Designing a nanobody against a DUF4347 domain

Our target is a DUF4347 domain-containing protein from Oscillatoriales cyanobacteria. The site combines an exposed strand with neighboring loops and helices, mixing hydrophobic side chains with polar and acidic ones.

Here is the target sequence: MNTLTKFNKNNLFVDFNSDRSTEIAIIDPTIPECDRILNGIKTDTETYILKNQPDAIEQIAKILAKHTEIAALHIISHGSPGTLYLGKTELNNSNIENYKQQLQQWRKALTTNASIILYGCEIAAGNTGNQLLIKLHQLTGAK

Here is the starting nanobody, 113 residues long: DVQLQASGGGSVQAGGSLRLSCVASQNNFYFPQAGWYRQVPGSQRERVALIKGDRIYYAGSVEGRFTISRDNAKNSIYLQMNNLKPEDSAVYYCRALRYGDYWGQGTQVTVSS

Predicted starting complex, target first:
């Protein structure tokens, strides 16, 4: 809960903006017109762009490791039904269990009722998309 | 990895001006979010200025006196500080986000009465 995060044990992160930011945005490096997207993101949302490499889930885990009590994680990416494309990483129903440890690290930074919001076309479409969202919820605790 | 180098601090009389610079170690480097923060010993770090996209925000205590800018071609962000006051004395840190959260090592600004 929010009260526990006020006692932040890690003085390595003396950052008022990070302590007050309940939202993080992650932008896939291949998304065009990044400035237009940035202008649409709220001022208090910390915004990152990933390296275009095959370890996107780990990159996000490293970003989130410096935070607690994040209420929303926005992922701006490409997608298709049941598949999330982040840089050179493809996350889908068949491989999501390979990322269990990294996704559980995401969970440590998220609040109990945190949301993960996916901004890719058709990621959640159909039964395949619904299954991906269920597995992501099970591994991260997010809705 | 990315390293930020802050410079341009120094001593100045009240009413004077200073220009801070912050240079990233990687060429042709774009930061989706960047800013300047300051800290007086014993106090929490305060955000002074922020750039996100092409939007700019300032702390109320410096609005009208300070100007943040960036030059992506030079991998740099700047803070022009005019009409300085003794209460502006602090260590100034640049911060930039991209693949991670990066901080400069700080540059001292001292404003004497």
């Amino acid at each position: 809960m929010n009260t526990l995060t006020k006692f932040n044990k890690n003085n390595l992160f003396v950052d008022f903006n990070s302590d007050r930011s309940t939202e993080i945005a992650i932008i896939d490096p291949t998304i065009p017109e990044c400035d237009r997207i940035l202008n649409g993101i709220k001022t208090d949302t910390e915004t990152y762009i990933l390296k275009n490499q095959p370890d996107a889930i780990e990159q996000i885990a490293k970003i989130l490791a410096k935070h607690t009590e994040i209420a929303a994680l926005h992922i701006i990416s490409h997608g298709s039904p049941g598949t999330l494309y982040l840089g050179k990483t493809e996350l889908n129903n068949s491989n999501i269990e390979n990322y269990k440890q990294q996704l559980q690290q995401w969970r440590k930074a998220l609040t109990t009722n945190a949301s993960i919001i996916l901004y890719g076309c058709e990621i959640a479409a159909g039964n395949t998309g619904n299954q991906l969202l269920i597995k992501l919820h099970q591994l991260t605790g997010a809705k | 990895d990315v390293q930020l180098q802050a410079s341009g601090g120094g001593s100045v009389q009240a009413g004077g001006s200073l220009r801070l610079s912050c240079v990233a170690s990687q060429n042709n480097f774009y930061f989706p979010q960047a800013g300047w923060y300051r800290q007086v010993p014993g106090s929490q770090r305060e955000r002074v200025a922020l750039i996100k996209g092409d939007r700019i925000y300032y702390a109320g205590s410096v609005e009208g006196r300070f100007t943040i800018s960036r030059d992506n071609a030079k991998n740099s962000i700047y803070l022009q500080m005019n009409n300085l006051k003794p209460e502006d004395s602090a260590v100034y840190y640049c911060r930039a986000l991209r693949y991670g959260d990066y901080w400069g090592q700080g540059t001292q600004v001292t404003v004497s009465s």

We number each chain sequentially, without an antibody numbering scheme. All structures and outcomes here are model predictions, untested by experiment. Replacements are always in the binder, and each round builds on the best design so far.

Round 1. We begin with Y99N in CDR3, where the tyrosine rests against the target's L50 and K51. The predicted consequence for complex formation is a large loss. The variant has no reliably modelled placement, which suggests that a small polar amide cannot substitute for the ring's broad surface.

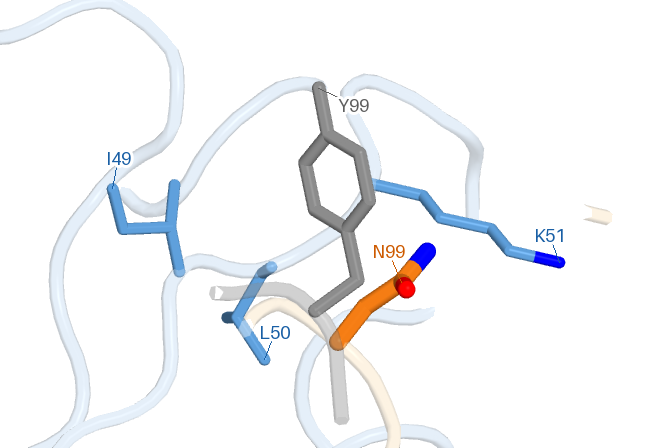
Y99N beside target I49, L50 and K51, with the old side chain gray, the new one orange and target residues blue. Throughout, dashed lines are the polar contacts of just the one model drawn; the text follows the consensus of the predictions, so the two can differ.

Round 2. P32I replaces a CDR1 proline nestled among the target's L38, T47, Y48 and I49. The binder's predicted hold loosens. Isoleucine keeps only L38 and I49, the binder shifts, and its Y30 and Y99 lose packing. The compact proline probably seats this loop better.

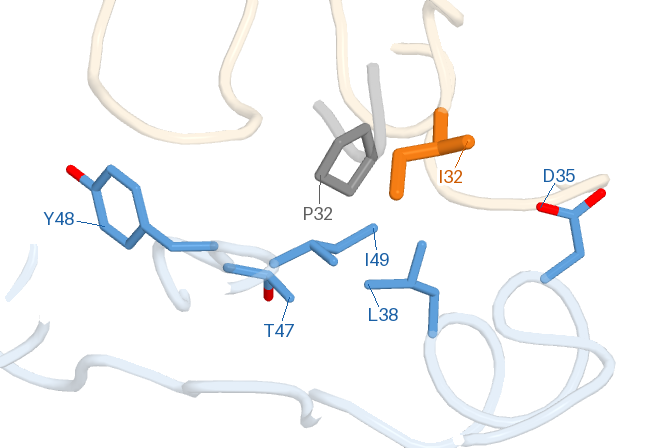
P32I with target D35, L38, T47, Y48 and I49.

Round 3. Y30R changes a CDR1 tyrosine that hydrogen-bonds to the target's D35 and lies against L38 and I49. The prediction places it far below the best design so far. No dependable binding arrangement emerges. Arginine could in principle pair with D35, but apparently cannot replace the ring's fit.

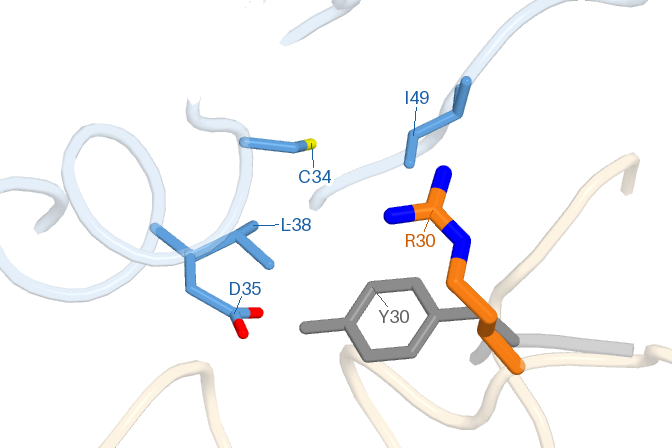
Y30R, overlaid on the earlier design's pose, with target C34, D35, L38 and I49.

Round 4. G53D adds a side chain in CDR2, where glycine just grazes the target's L38 and N39. This is expected to lower affinity sharply. The model cannot settle on a placement; aspartate may crowd the contact or bring unwelcome charge near the target's D35.

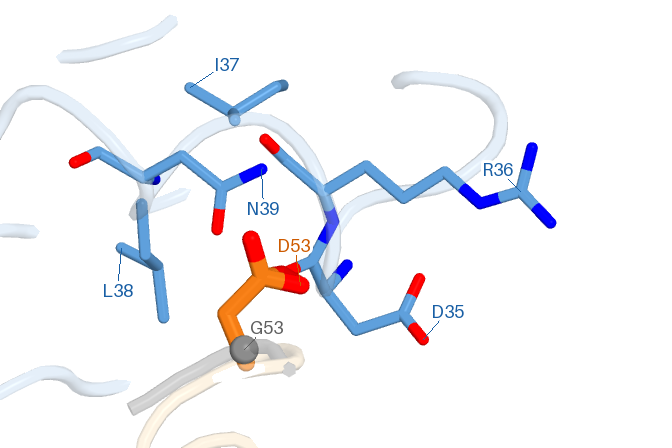
G53D with target residues D35 through N39.

Round 5. Now we combine F29L, R55K and Y57D. In CDR1, F29 has no consistent target contact. In CDR2, R55 leans on the target's N39 and hydrogen-bonds to the I41 backbone, while Y57 touches and hydrogen-bonds to T43. This variant wins on predicted affinity, and we keep all three replacements. K55 bonds to the backbones of both N39 and I41, D57 touches T43 without the hydrogen bond, and L29 stays unengaged. The binder's K52 also gains contacts with target L38 and T47. Better backbone bonding may help, but we cannot credit any single replacement.

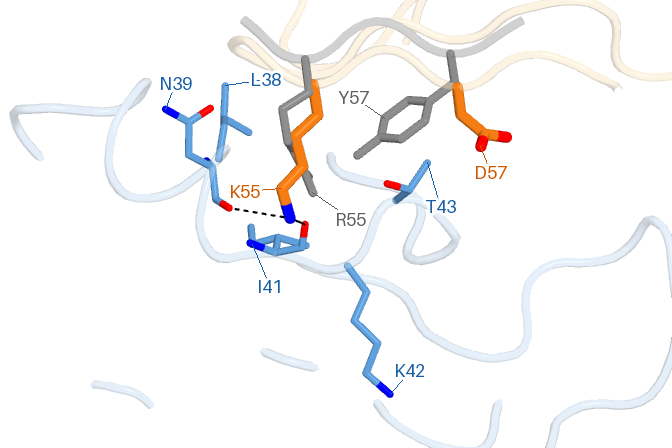
R55K and Y57D with target L38, N39, I41, K42 and T43.

Round 6. D101A replaces a CDR3 aspartate lying close to the target's similarly charged E46. The computed result is a gain in binding, and we carry it forward. Alanine only brushes the target's Y48, so the benefit probably comes from relieving repulsion.

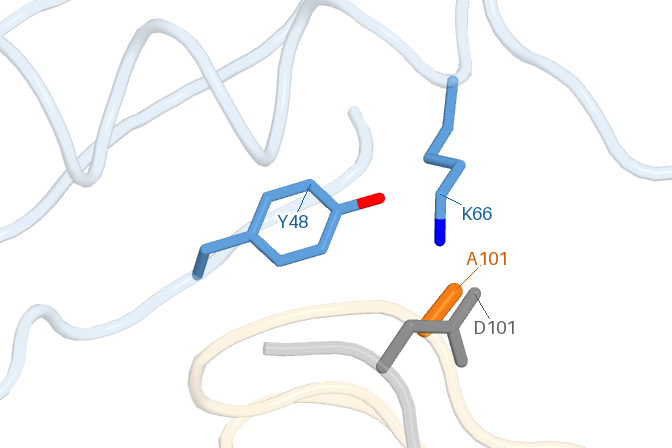
D101A with target Y48 and K66.

Round 7. R98E reverses a charge in CDR3, where arginine lies against the target's I49 and shares a backbone hydrogen bond with it. The modelled grip weakens greatly. The backbone bond survives, but the packing on I49 goes. Negative charge is also likely to be a poor match for this acidic site.

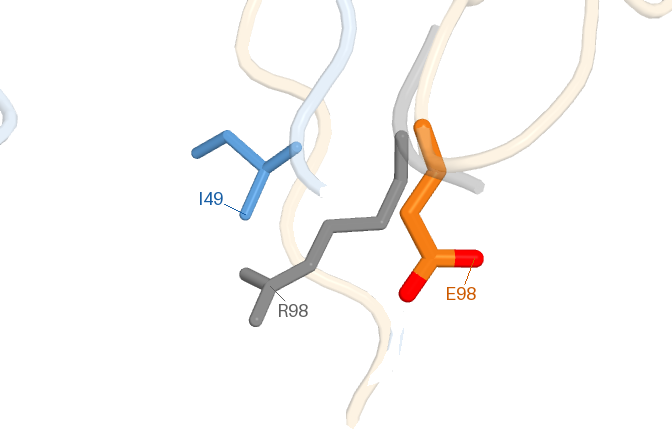
R98E with target I49.

Round 8. G100D alters a CDR3 glycine that scarcely reaches the target's Y48. Predicted binding comes out about level with the best design so far, so glycine stays. Aspartate forms a salt bridge with the target's K66, whose benefit may be offset by the cost of shedding water.

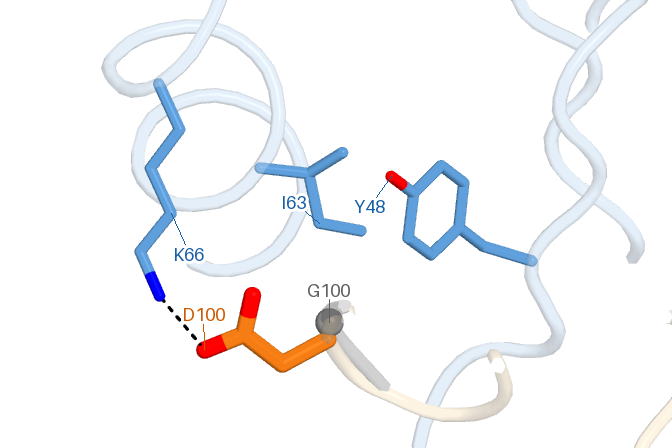
G100D with target Y48, I63 and K66.

Round 9. L50P replaces the binder's own L50, a CDR2 residue resting on the target's T43. Affinity is expected to fall. Proline makes no lasting contact, and the binder's framework R47 loses a salt bridge to target D44. Proline may also distort the local backbone.

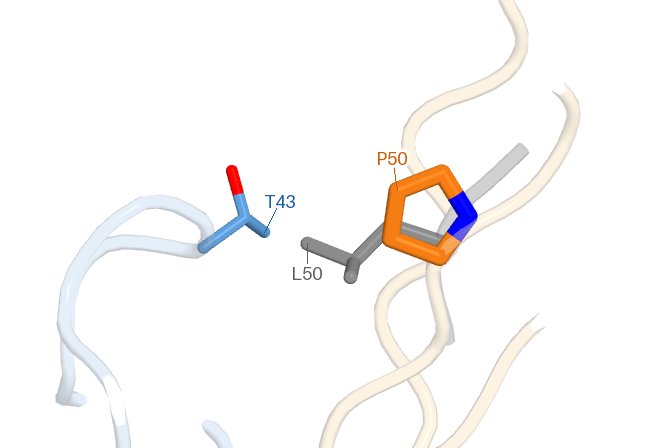
Binder replacement L50P with target T43.

Round 10. Y99L returns to the tyrosine covering the target's L50 and K51. The variant loses heavily on predicted affinity. As with asparagine, the model finds no convincing placement, so hydrophobic character alone seems insufficient.

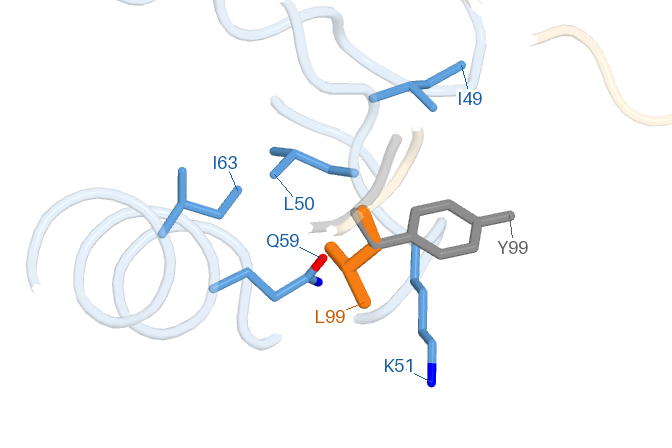
Y99L with target I49, L50, K51, Q59 and I63.

Round 11. We take Y30F, G53D and A101S together. Y30 bonds to the target's D35 and touches L38, G53 skims L38 and N39, and A101 skims Y48. The prediction is a large loss of binding. F30 touches I49 but lacks the hydroxyl that reached D35, D53 finds no stable partner, and S101 still only skims Y48. G53D was damaging alone and could account for this, so we cannot judge the other two.

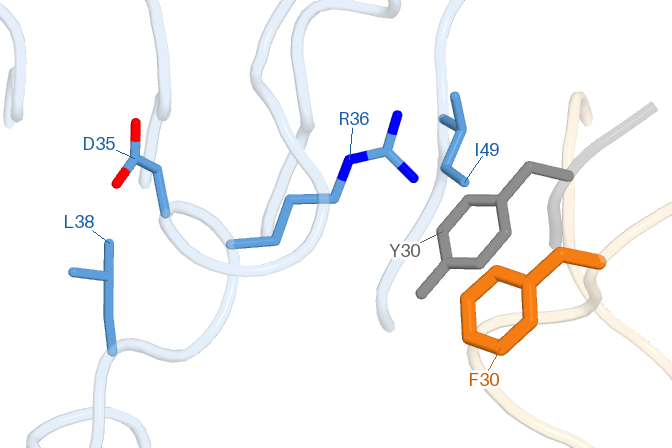
Y30F with target D35, R36, L38 and I49.

Round 12. Q33N shortens a CDR1 glutamine that hydrogen-bonds to the backbone of the target's T47. The predicted hold becomes much looser. Asparagine bonds to both the T45 and T47 backbones, but the binder moves, and its P32, R47 and K52 each lose a contact. The shorter reach probably pulls the interface out of alignment.

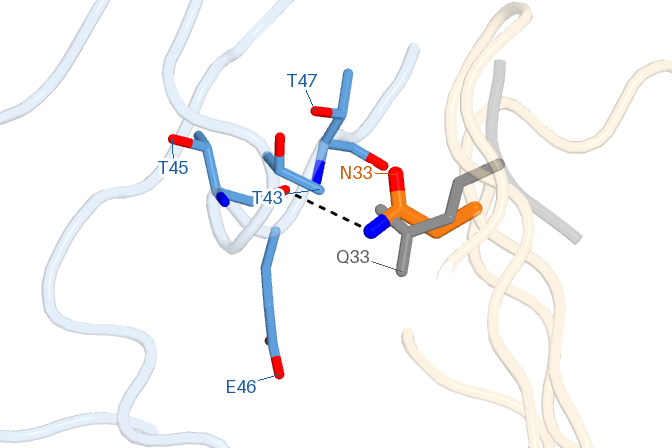
Q33N with target T43, T45, E46 and T47.

Round 13. Next come Y30L, P32F and D54N. Y30 meets the target's D35 and L38, P32 sits between L38 and the strand, and D54 in CDR2 touches N39, hydrogen-bonding through both backbone and side chain. Computed affinity falls below the best design so far. L30 loses steady contact, F32 reaches the target's I27 but gives up Y48, and N54 keeps only its backbone bond. Any of these could contribute.

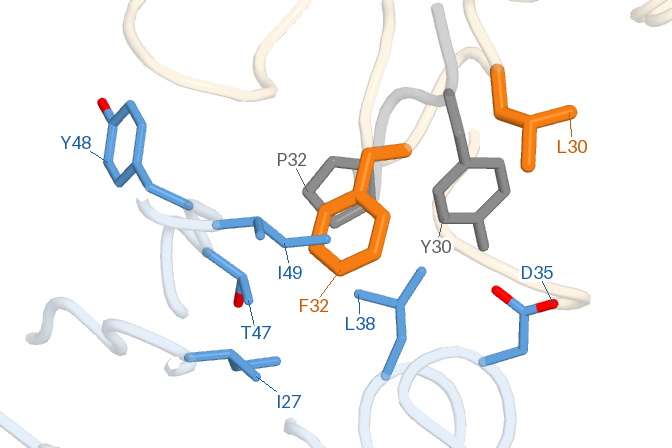
P32F and Y30L with target I27, D35, L38, T47, Y48 and I49.

Round 14. Y99I puts a branched side chain in place of the ring lying on the target's L50 and K51. We expect much lower affinity. Isoleucine keeps L50 and reaches Q59 and I63, but loses K51, while the binder shifts and sheds contacts elsewhere. Tyrosine's flat shape seems to help position the whole binder.

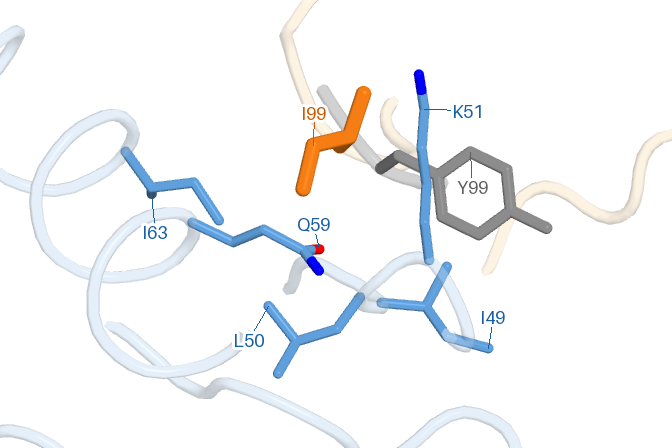
Y99I with target I49, L50, K51, Q59 and I63.

Round 15. D54T replaces the aspartate that touches and hydrogen-bonds to the target's N39. This variant wins on predicted affinity, and we keep it. Threonine preserves the hydrogen bonds and settles against the target's D35, while the binder's Y30 gains contacts with E33 and C34. Removing negative charge near D35 while retaining those bonds probably helps.

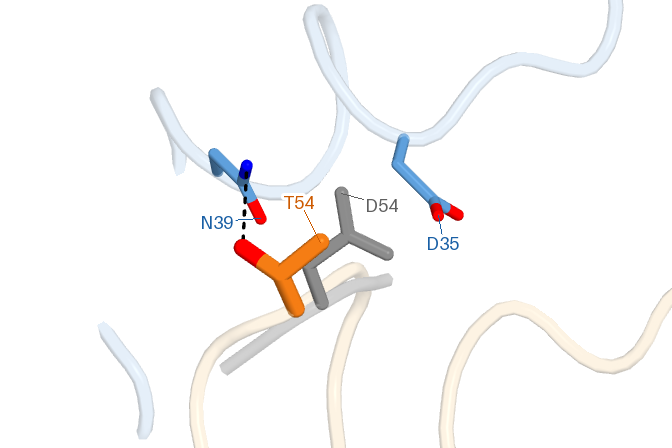
D54T with target D35 and N39.

The best design overall comes from round 15 and carries F29L, D54T, R55K, Y57D and D101A. It is predicted to bind far better than the start, with a confidently modelled interface.

Its sequence is: DVQLQASGGGSVQAGGSLRLSCVASQNNLYFPQAGWYRQVPGSQRERVALIKGTKIDYAGSVEGRFTISRDNAKNSIYLQMNNLKPEDSAVYYCRALRYGAYWGQGTQVTVSS

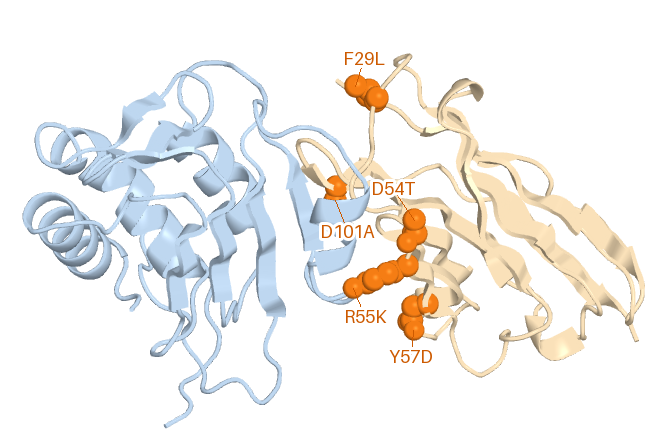
The final complex, with the target pale blue, the binder pale orange and side chains that differ from the start as orange spheres.

So what does this target want? The predictions favor tyrosine at binder position 99, over the target's L50 and K51, and at 30, beside D35 and L38. They favor compact proline at 32, glutamine's reach to the strand at 33, glycine at 53 and leucine at 50. Lysines at 52 and 55 supply hydrogen bonds to the target's backbone, though neither was tested alone.

In the final model, binder arginines 47, 70, 95 and 98 pair with the target's D44, D35, E46 and E33, respectively. Nearby, the predictions favor small neutral residues: threonine at 54, which still bonds to N39, and alanine at 101. They argue against acidic side chains at 53, 54, 98 and 101, although aspartate is tolerated at 57 and 100, and against trading a well-seated residue for new contacts that shift the binder.